# Binding the strand face of a Paracoccus immunoglobulin-like domain

The surface covered by this binder consisted mostly of β-strands, with hydrophobic side chains beside a few acidic ones. It belonged to a bacterial spore germination immunoglobulin-like domain-containing protein from Paracoccus lutimaris. All structures and binding effects described here were computed, not measured.

Target sequence: MLSAAQAGMAGGCPPGSQPVELTLPRVPGAAEIIGLDVMTGPVSSAGSVTILTRDGTVLASASGHGGSGAQARLSFQFALPATAADNARLSLCIAVLDPRRPDGSPGLLEVAAFLD

Starting binder, 93 residues: EIRIIAFKLKGRQLSVFADDFRSVFKEYREIQKKEKDEEYLINILIRLLLSFLRKKFPEIDITYDDLDFFYNFFVRIFERYDGRNKPKKLIIQ

Co-folded model of the target and the binder:
Amino acid sequence: MLSAAQAGMAGGCPPGSQPVELTLPRVPGAAEIIGLDVMTGPVSSAGSVTILTRDGTVLASASGHGGSGAQARLSFQFALPATAADNARLSLCIAVLDPRRPDGSPGLLEVAAFLD
Amino acid sequence: EIRIIAFKLKGRQLSVFADDFRSVFKEYREIQKKEKDEEYLINILIRLLLSFLRKKFPEIDITYDDLDFFYNFFVRIFERYDGRNKPKKLIIQ
């Protein structure tokens, strides 16, 4: 009972989030901030975007904006600590949730990472 | 498209709309027209950011040093809006 499901959980993300792998242009300095651009479908003010490490530690989060109807896409610019990266690799879980949506998720459209 | 800037200060996850942030850079540009000392201009931009964020989050004791750490992150966001070079602080490792 621990075979494929446990292997997937060991390398995967918590339920409600999806894995994202990014390569930074260089190893960030210890005091450097990693910028993470996240574009989503509409996320109401009751919804959120959460950035996690692969083991589920919350690195950053932000609420959505507006009501439950079809609204503008959102673009989030998160500041992440340099410790979020392993050398030049950034392995994240990103949760885009909106309890006001019947399907539960507005969708993750684009992710990009930047250094100073 | 609505743009949201999110960052952590003093253990608090904060966010602002990028359009609200733009007013800081508009005020900065008026000063920049009359001043050429880059180190002085960096300090002015940090103080304008500080004033803006203190008004937005009066419950948090935001200091100059808090924003000094984030300076280059905020400048990069402004550059993406404006397309012009701004002074950047060196990153010391």
């Amino acid at each position: 009972m621990l075979s494929a499901a446990q292997a997937g959980m060991a390398g995967g993300c918590p339920p409600g989030s999806q894995p994202v792998e990014l390569t930074l242009p260089r190893v960030p300095g210890a005091a450097e901030i990693i910028g993470l651009d996240v574009m989503t479908g509409p996320v109401s003010s009751a919804g959120s975007v959460t950035i996690l490490t692969r083991d589920g530690t919350v690195l950053a989060s932000a609420s959505g904006h507006g009501g439950s109807g079809a609204q503008a896409r959102l673009s989030f610019q998160f500041a992440l600590p340099a410790t979020a990266a392993d050398n030049a690799r950034l392995s994240l879980c990103i949760a885009v949730l909106d309890p006001r949506r019947p399907d539960g998720s507005p969708g993750l459209l684009e992710v990009a990472a930047f250094l100073d | 498209e609505i743009r949201i800037i999110a960052f952590k200060l003093k253990g608090r996850q904060l966010s602002v709309f990028a359009d609200d942030f733009r007013s800081v850079f508009k005020e900065y540009r008026e000063i920049q027209k009359k001043e050429k000392d880059e180190e002085y201009l960096i300090n002015i931009l940090i103080r304008l950011l500080l004033s803006f964020l203190r008004k937005k989050f009066p419950e948090i004791d935001i200091t100059y040093d808090d924003l000094d750490f984030f300076y280059n992150f905020f400048v990069r966001i402004f550059e993406r809006y404006d397309g012009r070079n701004k002074p950047k602080k060196l990153i010391i490792q």

The binder's first strand paired backbone to backbone with the target strand around Ser75, Gln77 and Ala79. Its second strand lay near target Ala60 and His65, and its third helix covered target Ile33, Phe78 and Phe114. Each candidate added binder mutations to the working design, the best so far, and was compared with it.

## The strands and the neighbouring helix

The first candidate combined Arg3Lys, Phe7Tyr, Gln13Asn and Ile92Tyr. Strand residues Arg3 and Phe7 had grazed target Ser75 and Ala79, Gln13 had packed on target Ala60 and Ser61 and hydrogen-bonded to the latter's backbone, and loop residue Ile92 had lacked a stable partner. This variant was predicted to bind far less tightly. No reliable pose emerged, leaving the cause unknown.

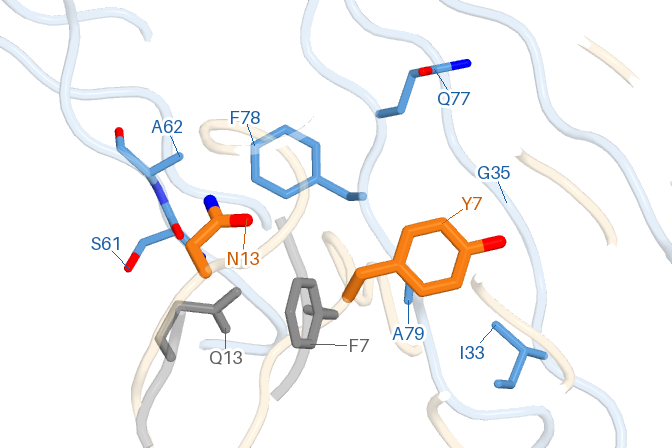
Gln13Asn and Phe7Tyr overlaid on the earlier pose near target Ser61 and Ala79, with old side chains gray, new ones orange and target residues blue. Throughout, dashed lines are the polar contacts of just the one model drawn; the text goes by what most predictions agree on, which may be fewer bonds.

Next came Ile77Val, where the helix rested on target Gln77, and Lys88Gln, at a loop position without lasting contacts. Predicted binding deteriorated. Val77 still reached Gln77, but the pose moved, and binder Glu1 and Asn72 lost contacts with target Ser75 and Asp116, perhaps explaining the decline.

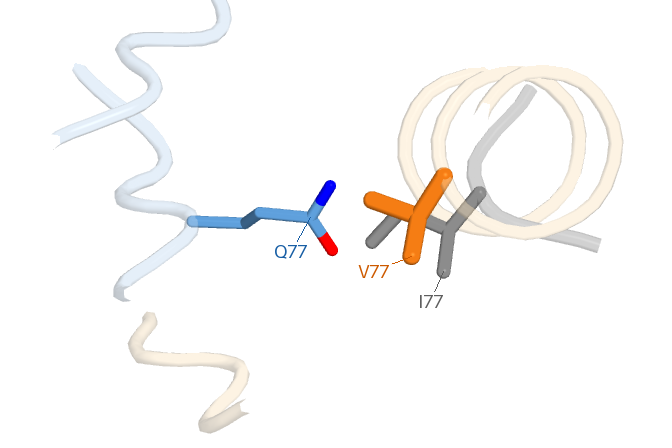
Ile77Val beside target Gln77.

Consider Phe17Pro, Phe70Tyr and Ile77Val together. Phe17 in the second strand had touched target His65, while helix residue Phe70 had covered target Ile33 and Ala79, and Ile77 target Gln77. Modelled binding improved, and this became the working design. Tyr70 kept both partners, Pro17 and Val77 barely reached theirs, and binder Ile5 and Phe73 now packed on target Gln77. Smaller side chains may have let their neighbours settle, though no mutation could be credited alone.

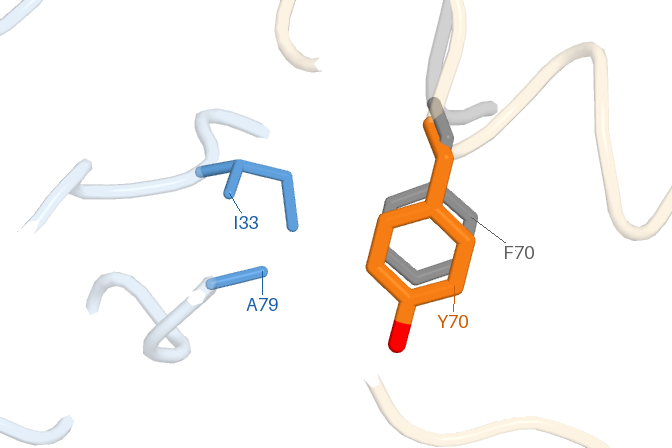
Phe70Tyr with target Ile33 and Ala79.

Glu1Arg and Arg76Leu replaced a terminal residue lying against target Arg73 and Ser75, and a helix residue that packed on target Phe114 and formed a salt bridge with Asp116. The predicted outcome was a large loss. The pose shifted, Arg1 only brushed Arg73, and Leu76 touched both former partners without pairing charges. The missing bridge and repulsion between arginines were plausible causes.

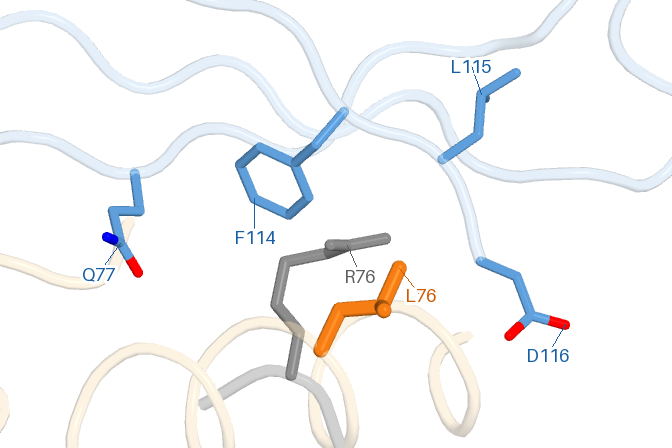
Arg76Leu near target Phe114 and Asp116.

Gln13Tyr was paired with the reversion Pro17Phe. Gln13 had contacted target Ala60 and the Ser61 backbone, and Pro17 had skimmed target His65. The variant was expected to bind less tightly. Tyr13 extended to target Val58 and Phe17 regained His65, but binder Ile5 and Phe73 left target Gln77. Added bulk on this strand may have cost packing elsewhere.

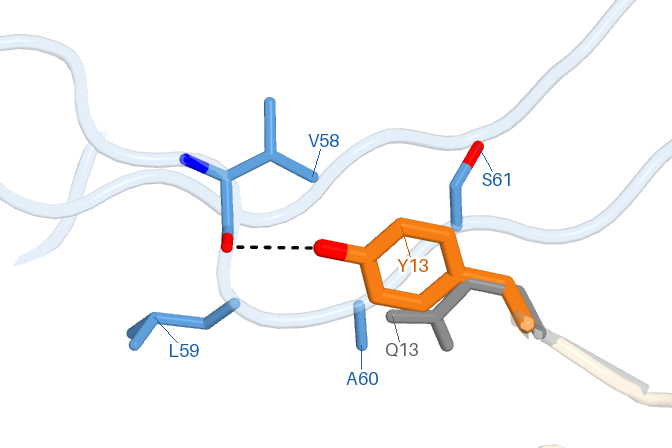
Gln13Tyr alongside target Val58 through Ser61.

## The helix face and the paired strand

Tyr70Lys and Arg76Lys altered the ring over target Ile33 and Ala79 and the arginine at target Phe114 and Asp116. Computed binding fell sharply. The pose moved, Lys70 found no steady partner, and Lys76 kept its packing but not the salt bridge. A charged chain was probably a poor substitute for a ring on hydrophobic surface.

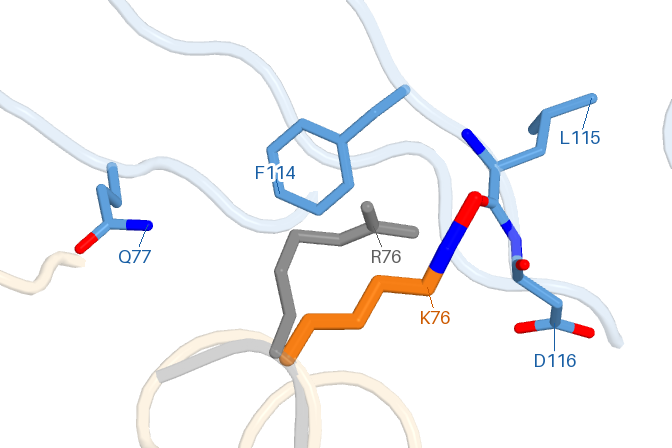
Arg76Lys near target Phe114 and Asp116.

Take Ile2His, Ile4Phe, Phe73Tyr and Arg80Ala. The isoleucines had paired with the target strand, packing on its Leu74 and Phe76 respectively. Phe73 had covered target Ile33, Gln77, Phe78 and Ala79, and Arg80 had formed a salt bridge with target Asp37. Predicted binding worsened greatly. Without a trustworthy pose, the effects of disturbing these anchors could not be separated.

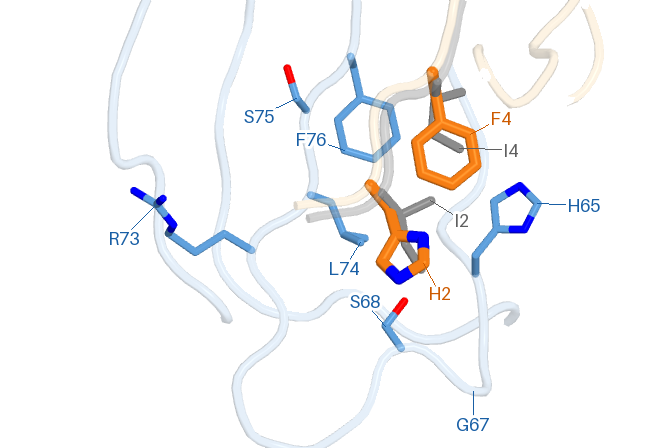
Ile4Phe and Ile2His near target His65, Leu74 and Phe76.

Glu1Ala, Ala6Phe and Val77Thr followed. Glu1 had touched target Arg73 and Ser75, Val77 had grazed target Gln77, and Ala6 had faced target Phe78 within the strand pairing. The result was a large predicted loss. Thr77 hydrogen-bonded to Gln77 and Phe6 added target Ala62 and Phe76, but binder Gln13 lost its contacts and Tyr70 left target Ala79. The ring may have wedged neighbouring parts away.

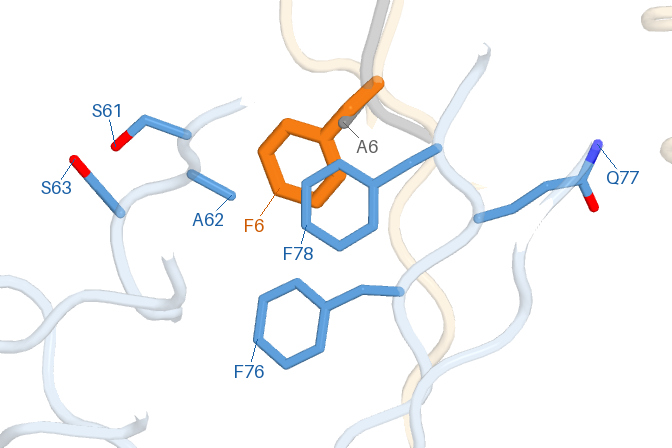
Ala6Phe among target Ala62, Phe76 and Phe78.

Arg3Tyr, Ser15Val and Phe73His changed a hydrogen-bond partner of target Gln77, a strand residue on target Ala62, and the helix's broadly packed ring. This variant was modelled as binding far less tightly. Tyr3 moved to target Ser75, Val15 kept Ala62, and His73 retained only target Ala79. A smaller, polar ring likely covered the hydrophobic patch poorly.

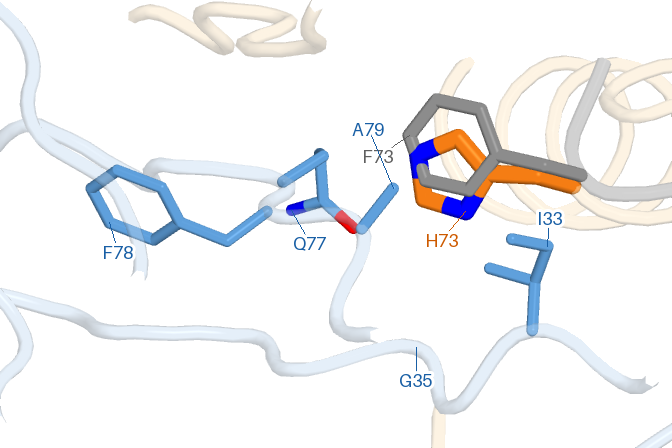
Phe73His near target Ile33, Phe78 and Ala79.

Ile4Glu, Ala6Phe and Ser15Gly replaced residues facing target Phe76, Phe78 and Ala62, respectively. Predicted binding deteriorated steeply. Glu4 lost Phe76 and its backbone bond to target Ser75, Gly15 made no stable contact, and Phe6 again spread onto Ala62 and Phe76. Both charge and crowding may have disturbed the paired strands.

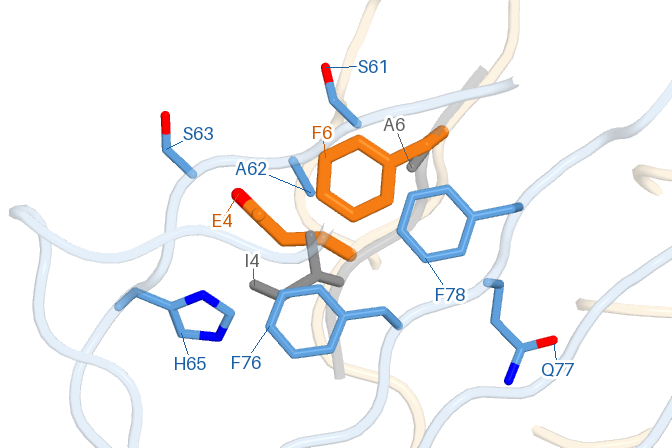
Ala6Phe and Ile4Glu near target His65, Phe76 and Phe78.

Now consider Ile4Leu, over target Phe76, with Ile92Leu, in the loop touching target Glu32. The pair worsened modelled binding. Leu4 preserved the strand pairing and added target His65 and Leu74, while Leu92 lost its contact. That loss, or isoleucine's greater preference for strands, could have been responsible.

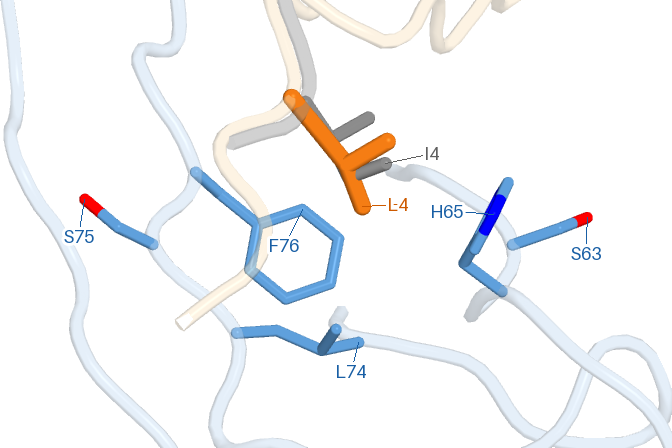
Ile4Leu with target His65, Leu74 and Phe76.

## The acidic edge and the binder's tail

Asn72Asp and Arg76Tyr changed two helix residues at target Asp116, one packed against it and the other salt-bridged. The computed outcome was a large loss. The pose shifted, and Tyr76 hydrogen-bonded to target Asp37 while Asp72 sat close to Asp116. Replacing attraction with repulsion was the likely problem.

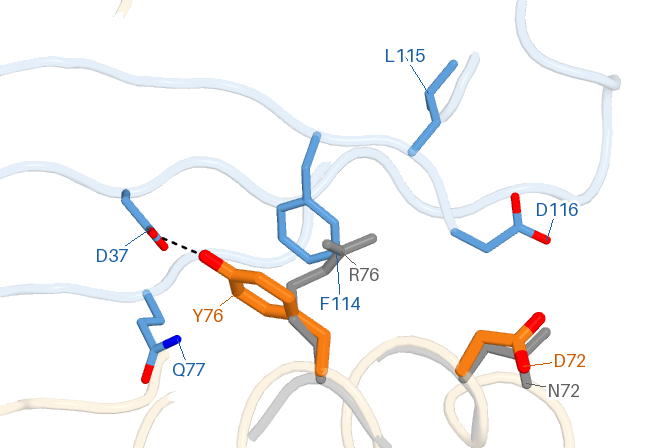
Arg76Tyr and Asn72Asp near target Asp37, Phe114 and Asp116.

Another candidate carried Arg3Asn, Gln13His, Arg80Lys and Asn85Glu. Arg3 had hydrogen-bonded to target Gln77, Gln13 had contacted target Ala60 and Ser61, Arg80 had bridged to target Asp37, and loop residue Asn85 had no regular partner. It was predicted to bind more tightly and became the working design. Lys80 preserved the bridge, His13 packed on Ala60 and Ser61 without the hydrogen bond, and Asn3 made only glancing contacts. These changes did not clearly explain the gain.

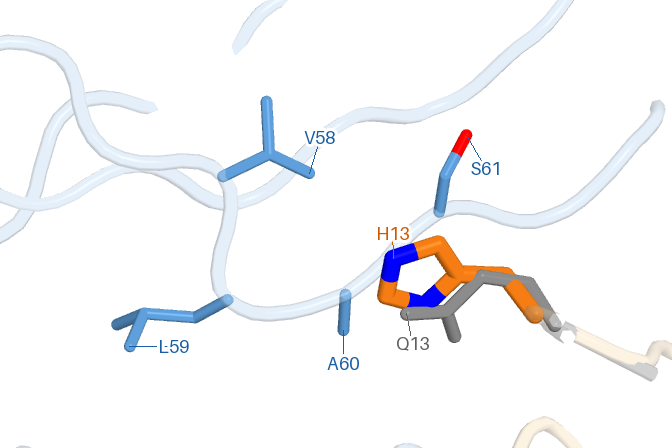
Gln13His beside target Ala60 and Ser61.

Phe69Glu, Val77Leu and Ile91Val altered helix residues on target Ile33 and Gln77, and a tail residue grazing target Arg26, Glu32 and Asp116. Expected binding declined. Glu69 and Leu77 scarcely reached their partners, and Val91 had none. Trading a ring for a charge beside Ile33 probably contributed.

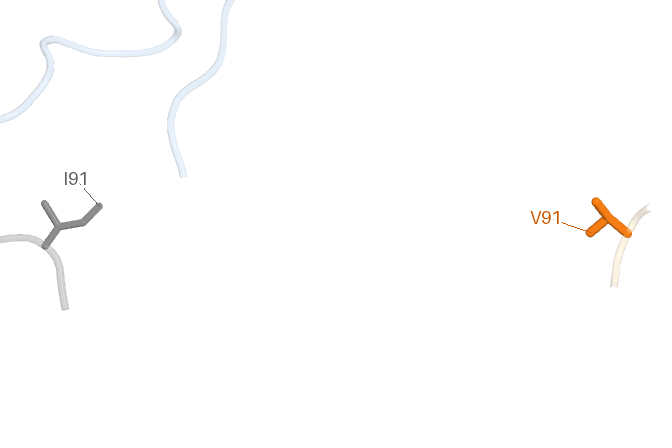
Ile91Val, with the old binder overlaid on the new pose and no target residue near enough to draw.

Take Lys88Gln and Leu90Ile in the tail, where Lys88 had brushed target Asp116 and Leu90 had lacked steady contact. Predicted binding improved, and both were carried forward. Neither new residue held the target, although binder Glu1 and Ile5 regained packing on target Ser75 and Gln77. Any benefit was presumably indirect, and Lys88Gln had earlier accompanied a loss.

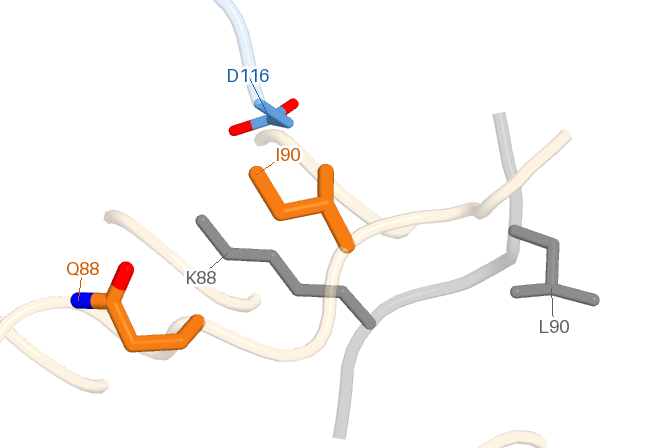
Lys88Gln and Leu90Ile near target Asp116, with the old binder overlaid on the new pose.

Ala6Ser and Ile91Asn changed the strand residue facing target Phe78 and a now unengaged tail residue. The predicted outcome was a loss. Ser6 kept its contacts and added a hydrogen bond to the target's Ser61 backbone, while Asn91 stayed unengaged. The contacts offered little explanation, though burying a hydroxyl can be costly.

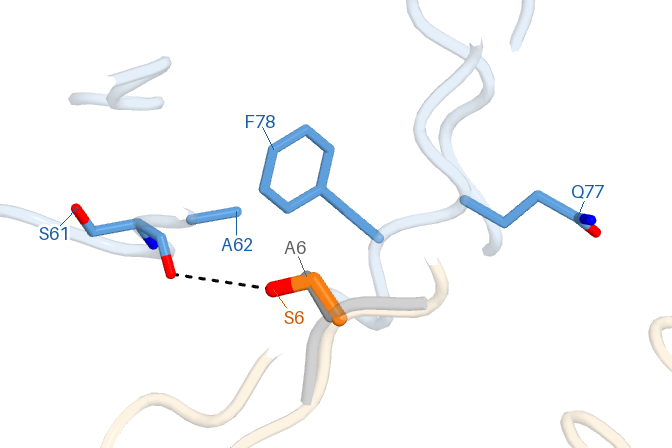
Ala6Ser near target Ser61 and Phe78.

## The interface as a whole

The best design carried Arg3Asn, Gln13His, Phe17Pro, Phe70Tyr, Ile77Val, Arg80Lys, Asn85Glu, Lys88Gln and Leu90Ile. It was predicted to bind far better than the starting binder, with a confidently modelled interface.

Final sequence: EINIIAFKLKGRHLSVPADDFRSVFKEYREIQKKEKDEEYLINILIRLLLSFLRKKFPEIDITYDDLDFYYNFFVRVFEKYDGREKPQKIIIQ

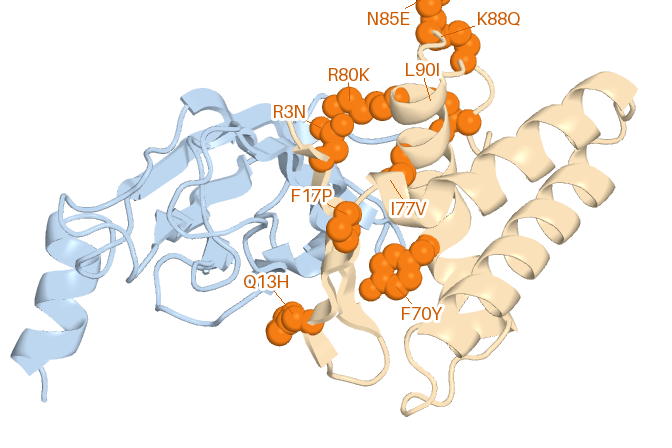
The final complex, with the target pale blue, the binder pale orange and side chains differing from the start as orange spheres.

Although mutations always came in groups, the predictions favored a consistent arrangement. Binder Ile2, Ile4 and a small, nonpolar Ala6 paired with the target strand and packed on its Leu74, Phe76 and Phe78, while His13 covered target Ala60 and Ser61. Aromatic rings at binder positions 69, 70 and 73 suited the patch around target Ile33 and Ala79. Binder Arg76 and Lys80 supplied positive charge, both finally bridging to target Asp37, and neutral Asn72 sat beside target Asp116.

The predictions argued against bulk at binder position 6, charged or small polar replacements on the hydrophobic patch, acid beside target Asp116, and replacing binder Arg76, even with lysine.